Q: The site on this target has a tryptophan set among its loops. What is the protein, and where does the binder sit?

The target sequence is: MDKIVKSDEEWRRELSPEAYRITRQHGTERPFSNDRFPKAPGTFRCVACGLPLFDAATKYDSGSGWPSFWKPLSEQVVEETEDRSLGMVRTEVHCARCESHLGHVFPDGPEPTGLRYCINGAALRFEPASESRT

The starting binder is: QEESEEEKEIKEALQDVLDELWEFVNLLAAQAKVAGAPPEVRKVVYTLKKRLKRLYKRVVEEQ

Folding the sequences together gives this model.
Amino acid sequence: MDKIVKSDEEWRRELSPEAYRITRQHGTERPFSNDRFPKAPGTFRCVACGLPLFDAATKYDSGSGWPSFWKPLSEQVVEETEDRSLGMVRTEVHCARCESHLGHVFPDGPEPTGLRYCINGAALRFEPASESRT
Amino acid sequence: QEESEEEKEIKEALQDVLDELWEFVNLLAAQAKVAGAPPEVRKVVYTLKKRLKRLYKRVVEEQ
């Protein structure tokens, strides 16, 4: 994947403090804090670089308090890293283009994938489907 | 009544602990499901998660 590389100072200027903490400093938003996106067709994009990451049709209520998706738009838009923080082993997920931290993926999700992409809402920007496109 | 600096610090620490516990209980629930844990174990984990969610909402909603 062709990467977007920017300095830490550039990211701090472009991102809100919350988005910066989440995407560049591997923060986790508090549960139930940033999952108030419209329940409408559309695309969730990386807040940092705008890469399309998830289709709204794959979003579901997992009961976890974070936005949850059962698959990304493609396997090429996200990348994974082993996360051993807090003495736990989890699979971290980040944007394939700008490497912004997004969240984690778990194997306890629904069919058809069995996967739960547990994503920080502050790492996402929702773009509703537009009927005015020509 | 006004909240002291010490009381604010204790409340923030409590919220931090609850955030970590919530992440842990969700991880525990996921592992129990994937590992095919017995229904009795999964029920205990689900009950713990429900109780923790109720406590979490009470603490956070006071903000």

A: The target is bacterial peptide methionine sulfoxide reductase MsrB, which repairs oxidized methionine. All structures and binding effects here are computed, not measured.

The minibinder has 63 residues in two helices. Its first helix runs from target Arg30, past that tryptophan, Trp66, to target Met88, Arg90, Phe106 and Asp108. Its second helix meets target Pro31 and Phe32. Each candidate carries swaps in the binder and is compared with the current lead, initially the starting design.

Q: Does Gln15→Leu/Trp22→Met/Leu27→Pro leave affinity intact?

A: No, predicted affinity drops sharply. Originally, Gln15 hydrogen-bonds to target Arg30, Trp22 nestles among target Pro31, Phe32, Ser64 and Trp66, and Leu27 rests on target Met88, Arg90 and Phe106. The candidate cannot be placed reliably. Proline probably disrupts the first helix, though the swaps' effects cannot be separated.

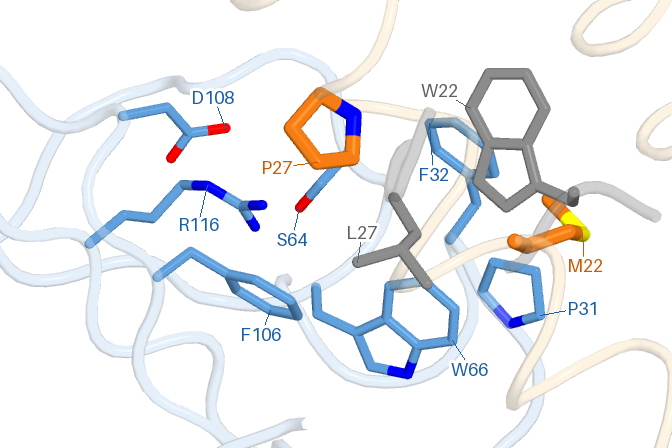
Trp22→Met/Leu27→Pro, with old side chains gray, new ones orange, and target residues including Phe32, Trp66 and Phe106 blue. In every panel, a dashed line is a polar contact in that particular model; the text follows the consensus of the predictions, so the two can differ.

Q: Is Asp19→Tyr/Asn26→His/Lys53→Met bad news for binding?

A: Yes, predicted binding suffers badly. In the current lead, Asp19 forms a salt bridge with target Arg30, Asn26 touches target Ser64, and Lys53 lies against target Phe32. Two new rings may crowd the first helix's binding face, but there is no dependable model of the complex to confirm it.

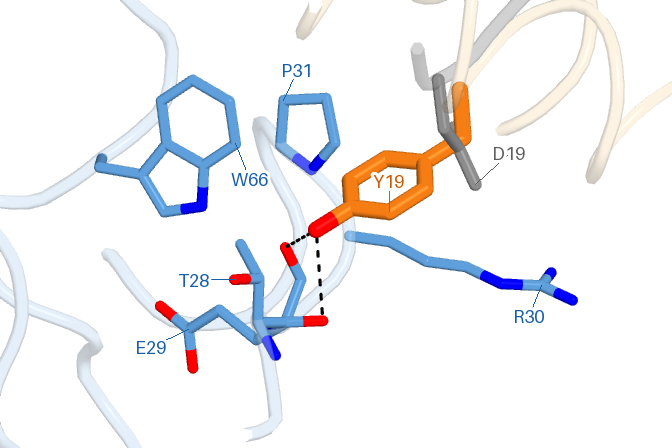
Asp19→Tyr beside target Arg30, Pro31 and Trp66.

Q: Does Glu12→Pro/Lys49→Val make it bind better?

A: No, it is predicted to bind worse, and its placement is uncertain. Glu12 only grazes target Arg30, as Lys49 does target Ser62 and Gly63, so their contacts explain little. The cost may lie in the fold, since proline lacks the backbone hydrogen a helix uses and valine is a poor helix former.

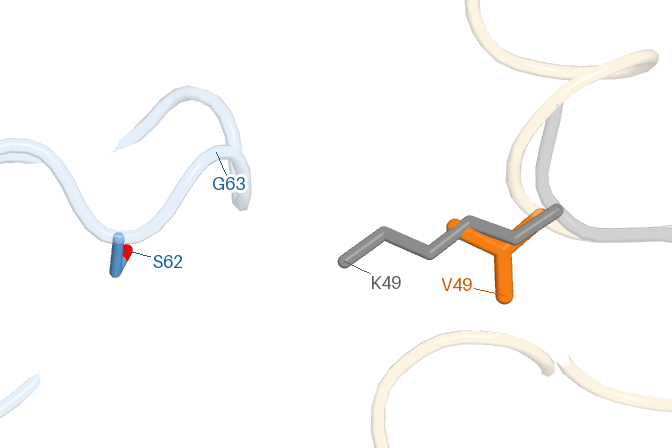
Lys49→Val near target Ser62 and Gly63.

Q: Is the Leu27→Met version a better binder than the current lead?

A: No, it is a poorer one in the prediction. Methionine keeps leucine's contacts with target Met88 and Arg90 but loses target Phe106. That loss need not be the cause: a flexible chain may simply fill this patch less firmly.

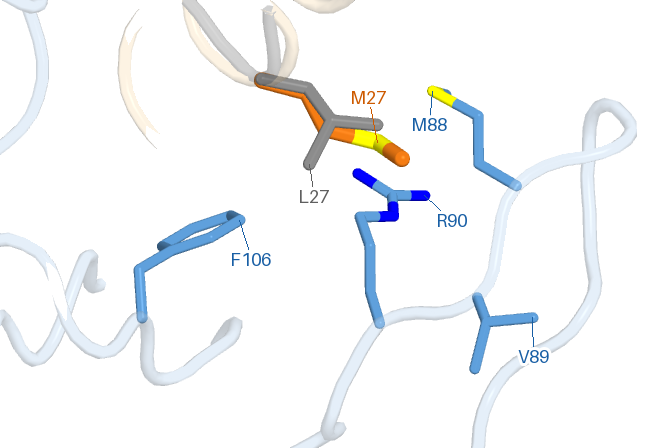
Leu27→Met against target Met88, Arg90 and Phe106.

Q: Suppose Gln15→Leu/Leu27→Glu/Lys43→Glu is introduced. What happens to binding?

A: It is expected to weaken. Leu15 touches target Arg30 without glutamine's hydrogen bond, Glu27 keeps leucine's neighbors, and position 43 makes no lasting contact either way. Glu12 gains a salt bridge to target Arg30 and Phe24 reaches target Met88, but these do not compensate. A charge beside the greasy target Met88 and Phe106 is one plausible cost.

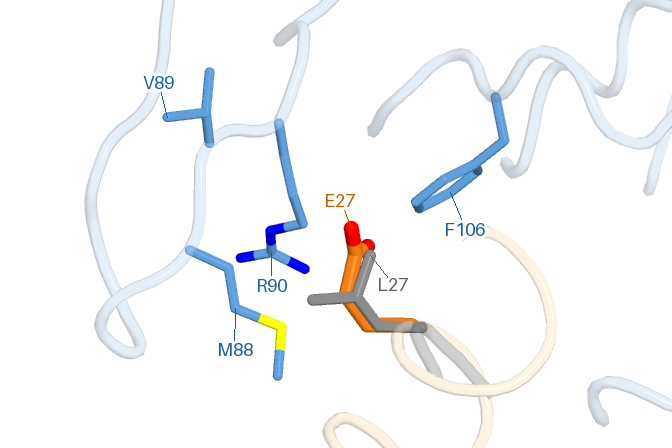
Leu27→Glu against target Met88, Arg90 and Phe106.

Q: True or false: Glu12→Asp/Trp22→Asp/Lys33→Arg strengthens binding.

A: False; computed binding gets far weaker, with no clear bound arrangement. Two swaps conserve charge, at Glu12 near target Arg30 and at Lys33, which hydrogen-bonds to the backbone of target Asp108. The likeliest culprit is the other, which puts a small acid where a large ring meets target Phe32 and Trp66.

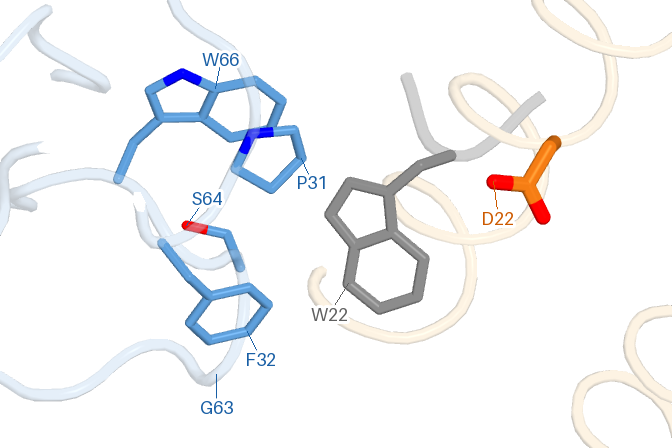
Trp22→Asp among target Pro31, Phe32, Ser64 and Trp66.

Q: Does affinity survive Asp16→Asn/Glu23→Ala?

A: No, predicted affinity drops. Neutral asparagine cannot reproduce Asp16's salt bridge to target Arg30, and alanine trims a side chain that brushes target Trp66, Leu86 and Arg90. Removing acids near arginines could matter, but the new contacts are unresolved.

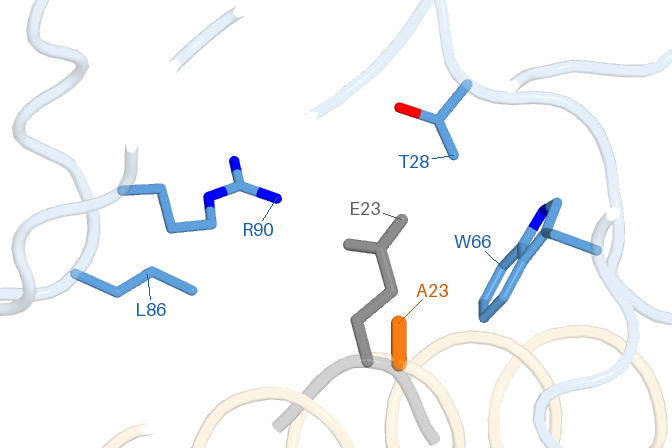
Glu23→Ala near target Trp66, Leu86 and Arg90.

Q: Is Glu23→His/Val34→Arg bad for binding?

A: Yes, modelled binding suffers greatly, and no trustworthy complex emerges. Glu23 has only glancing contacts, whereas Val34 fits against target Pro107 and Asp108. A long, charged arginine may not suit that spot, though the histidine could also contribute.

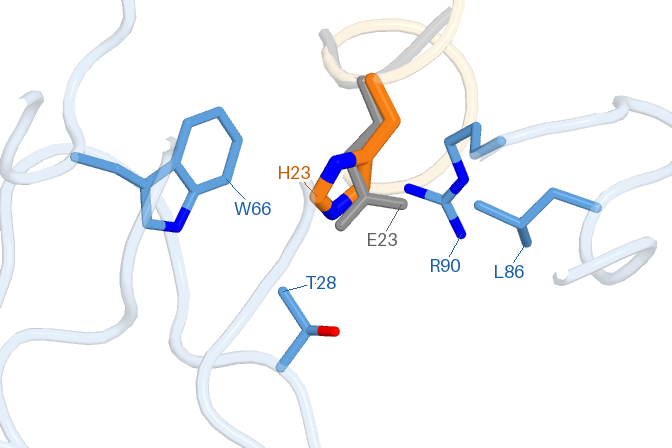
Glu23→His near target Trp66, Leu86 and Arg90.

Q: Does Lys53→Ala/Gln63→Asp improve binding?

A: No, predicted binding is worse. Lys53 lays its long chain on target Phe32 from the second helix, while Gln63, at the binder's tail, has no stable partner. Alanine is probably too short to cover that ring, although the candidate's position on the target is uncertain.

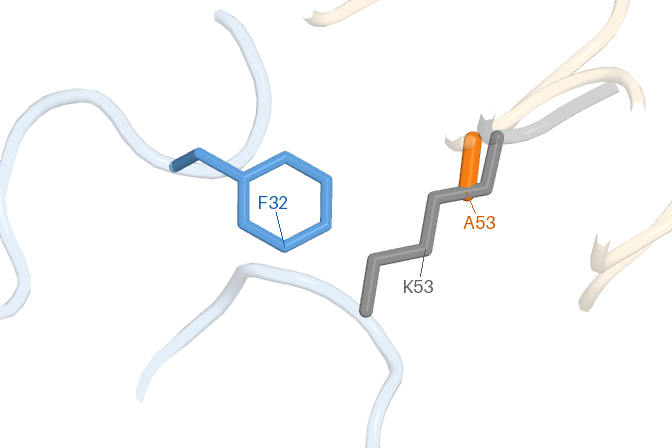
Lys53→Ala beside target Phe32.

Q: Is the Leu27→Phe candidate better than the current lead?

A: No, they are predicted to be on par, so the swap is not kept. The ring holds target Met88 and Arg90 but not Phe106. Elsewhere, Ala30 picks up target Phe106 and Phe24 meets target Met88, while Val34 loses target Asp108. These shifts may cancel out.

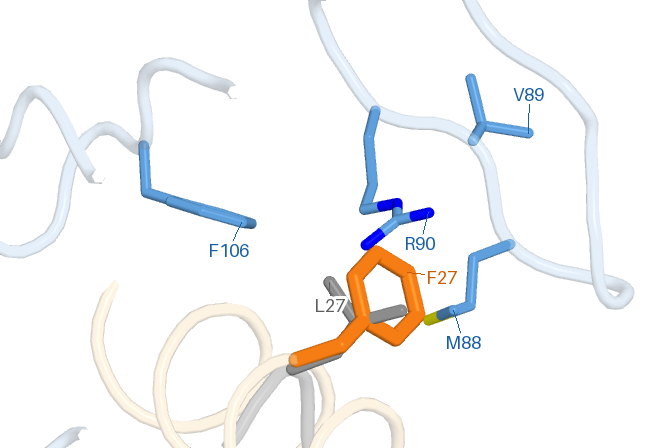
Leu27→Phe against target Met88, Arg90 and Phe106.

Q: Suppose the binder carries Glu23→Gln/Ala30→Phe. What then?

A: Binding is expected to weaken. Little Ala30 sits against target Asp108, where a phenyl ring may lack room, and glutamine removes a charge near target Arg90. Without a reliable bound structure, both explanations are tentative.

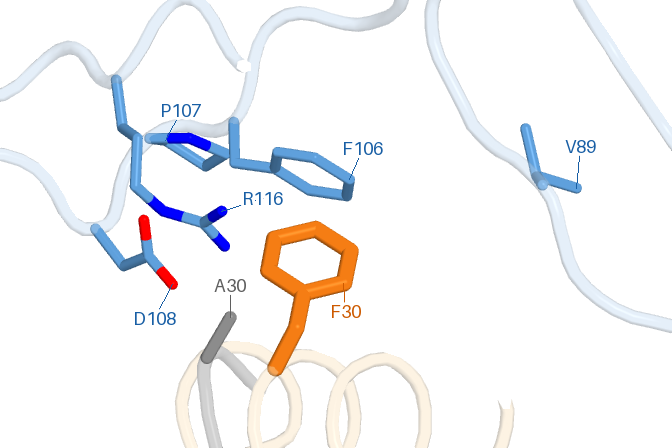
Ala30→Phe near target Phe106, Pro107 and Asp108.

Q: True or false: Asp19→Thr strengthens binding.

A: False; predicted binding is essentially unchanged, and the starting design remains the current lead. Threonine gives up the salt bridge to target Arg30 and leans on target Pro31, while Glu23 gains a hydrogen bond to target Thr28. It looks like an even trade.

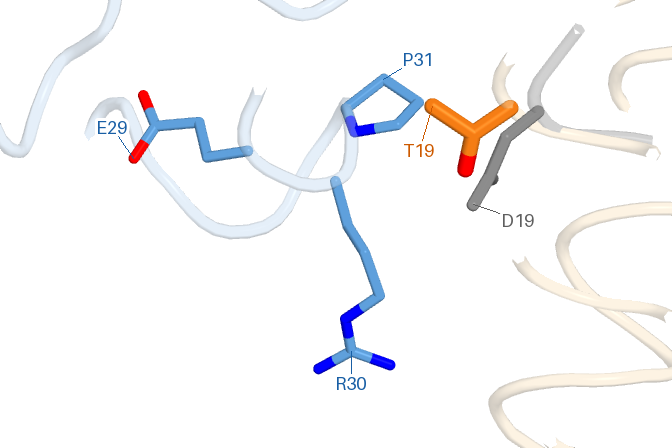
Asp19→Thr beside target Glu29, Arg30 and Pro31.

Q: Does Gln15→Leu/Ala30→Ser/Lys57→Leu leave affinity where it is?

A: No, predicted affinity actually increases, and this becomes the current lead. Ser30 stays against target Asp108 and adds a hydrogen bond to it. Leu57 gives target Phe32 a nonpolar partner where lysine has no lasting contact. Leu15 loses the hydrogen bond to target Arg30 but still touches it, Glu12 forms a salt bridge with that arginine, and Phe24 meets target Met88. No single swap can take the credit.

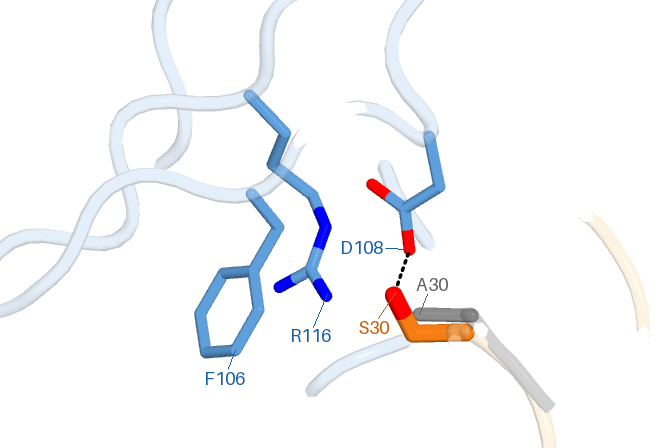
Ala30→Ser near target Phe106, Asp108 and Arg116.

Q: Is Glu23→Phe/Lys49→Leu bad news?

A: Yes, computed binding suffers. In the current lead, Glu23 touches target Leu86 and forms a salt bridge with target Arg90; phenylalanine keeps only the former contact. Leu49 loses lysine's faint touch on target Ser62 and Gly63, and Ser30 no longer fits closely against target Asp108. The blame could be shared.

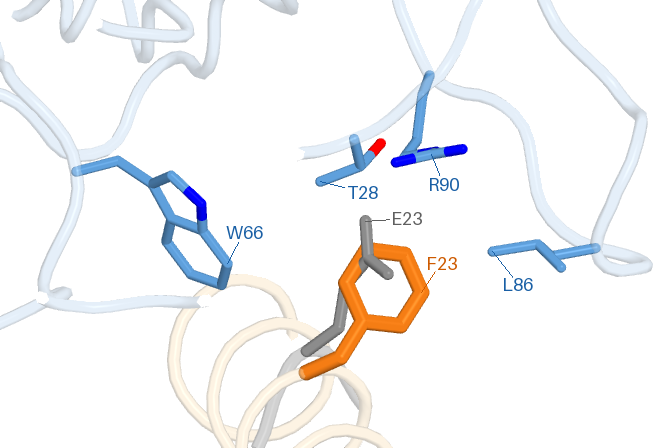
Glu23→Phe near target Trp66, Leu86 and Arg90.

Q: Does Lys33→Met make it bind better?

A: No, it is predicted to bind worse. Methionine still lies against target Asp108 but cannot donate lysine's hydrogen bond to that residue's backbone. As this is the only swap, it suggests that the charged amino tip matters.

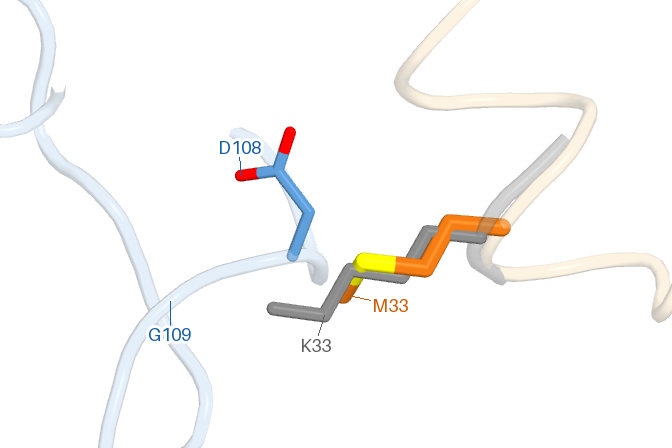
Lys33→Met beside target Asp108 and Gly109.

Q: Is the Glu23→Lys/Leu57→Arg version better than the current lead?

A: No, they are level in the prediction, and neither swap is kept. Position 23 leaves target Leu86 and Arg90 for target Thr28 and Trp66, while Arg57 only skims target Phe32. Lysine's long chain may offset the losses, so the salt bridge to target Arg90 appears replaceable.

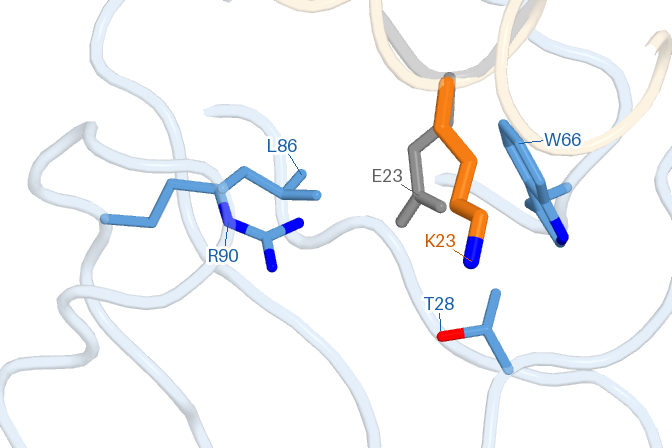
Glu23→Lys among target Thr28, Trp66, Leu86 and Arg90.

Q: Suppose Asp19→Thr goes into this current lead. What happens?

A: Binding is expected to improve, and the swap is carried forward. Threonine again exchanges the salt bridge with target Arg30 for contact with target Pro31, which suits its methyl group. Glu12 adds a backbone hydrogen bond with target Arg30, and Glu23 settles against target Thr28 and Trp66. Perhaps the trade pays here because Glu12 already pairs with the arginine.

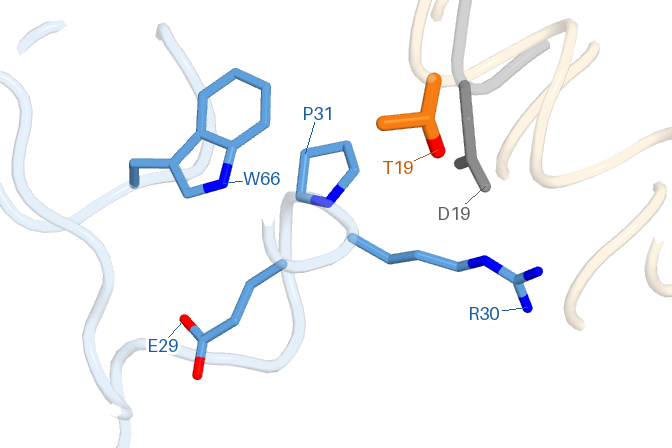
Asp19→Thr beside target Arg30, Pro31 and Trp66.

Q: True or false: Trp22→Met strengthens binding.

A: False; modelled binding gets weaker. Methionine keeps target Pro31 and Phe32 but loses target Trp66 and Ser64, including the hydrogen bond to the serine's backbone. Asn26 bonds to that backbone instead, without making up the difference. Tryptophan's broad ring and its NH group seem to suit this hollow better.

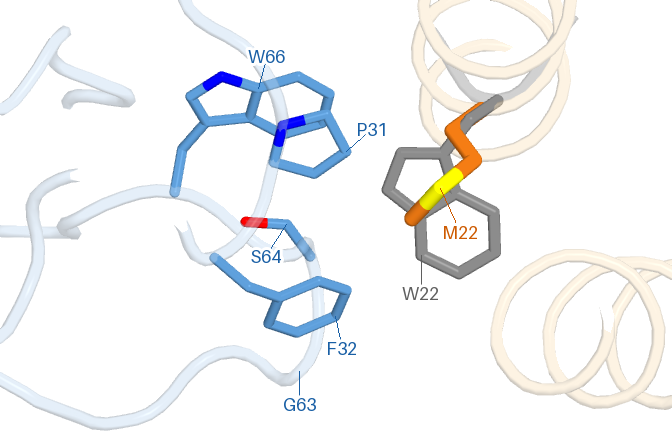
Trp22→Met among target Pro31, Phe32, Ser64 and Trp66.

Q: Does Phe24→Ile/Leu27→Phe leave affinity unchanged?

A: No, predicted affinity rises, and both swaps are kept. Ile24 maintains the contact with target Met88, and Phe27 covers target Met88 and Arg90, giving up target Phe106. Glu20 now reaches target Leu86 and Tyr56 reaches target Arg30, while Leu28 leaves target Met88. Since Leu27→Phe alone is neutral in the starting design, the smaller neighbor may help accommodate the ring, but isoleucine itself or the intervening swaps could be responsible.

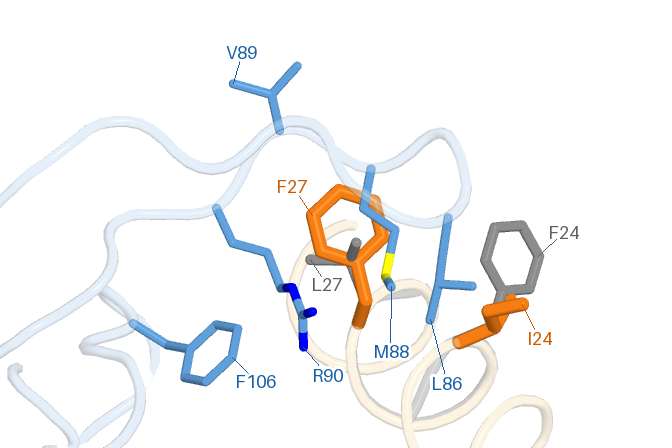
Phe24→Ile/Leu27→Phe near target Leu86, Met88, Arg90 and Phe106.

Q: Which design is best overall?

A: That candidate, which is predicted to bind far better than the start and has a confidently modelled interface. It carries Gln15→Leu/Asp19→Thr/Phe24→Ile/Leu27→Phe/Ala30→Ser/Lys57→Leu.

Its sequence is: QEESEEEKEIKEALLDVLTELWEIVNFLASQAKVAGAPPEVRKVVYTLKKRLKRLYLRVVEEQ

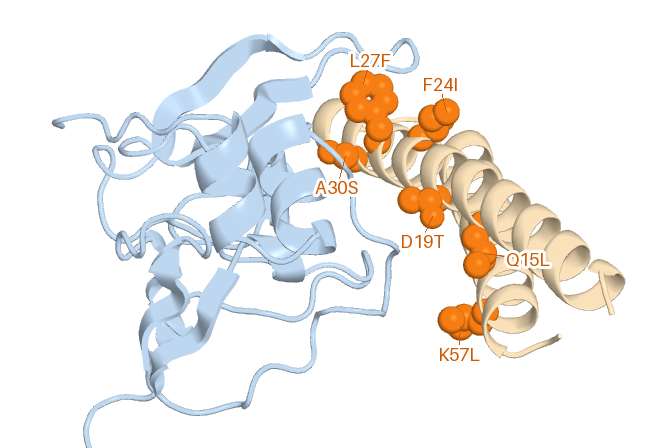
The whole final complex, with the target pale blue, the binder pale orange, and side chains that differ from the start as orange spheres.

Q: What does this target want from a binder?

A: The predictions favor tryptophan at binder position 22, spanning target Pro31, Phe32 and Trp66 and bonding to the backbone of target Ser64. They also favor Lys33 as a donor to the backbone of target Asp108 and, in the improved background, Thr19 against target Pro31. Single swaps support each of these.

The rest is inferred from grouped swaps and modelled contacts. Target Arg30 is best served by the acids Glu12 and Asp16, with Leu15 alongside. Target Met88 takes the nonpolar pair Ile24 and Phe27, and the target loop at Pro107 and Asp108 takes the compact Ser30 and Val34. On the second helix, Lys53, Tyr56 and Leu57 cover target Phe32. Position 23 does well with a long, charged chain, glutamate or apparently lysine.

The predictions disfavor proline in the first helix, a smaller residue at 22, and methionine at 27 or 33. Less certainly, they argue against an acid at 27, a ring at 23, bulk at 30 or 34, and removing the charge at 16 or the long chain at 53.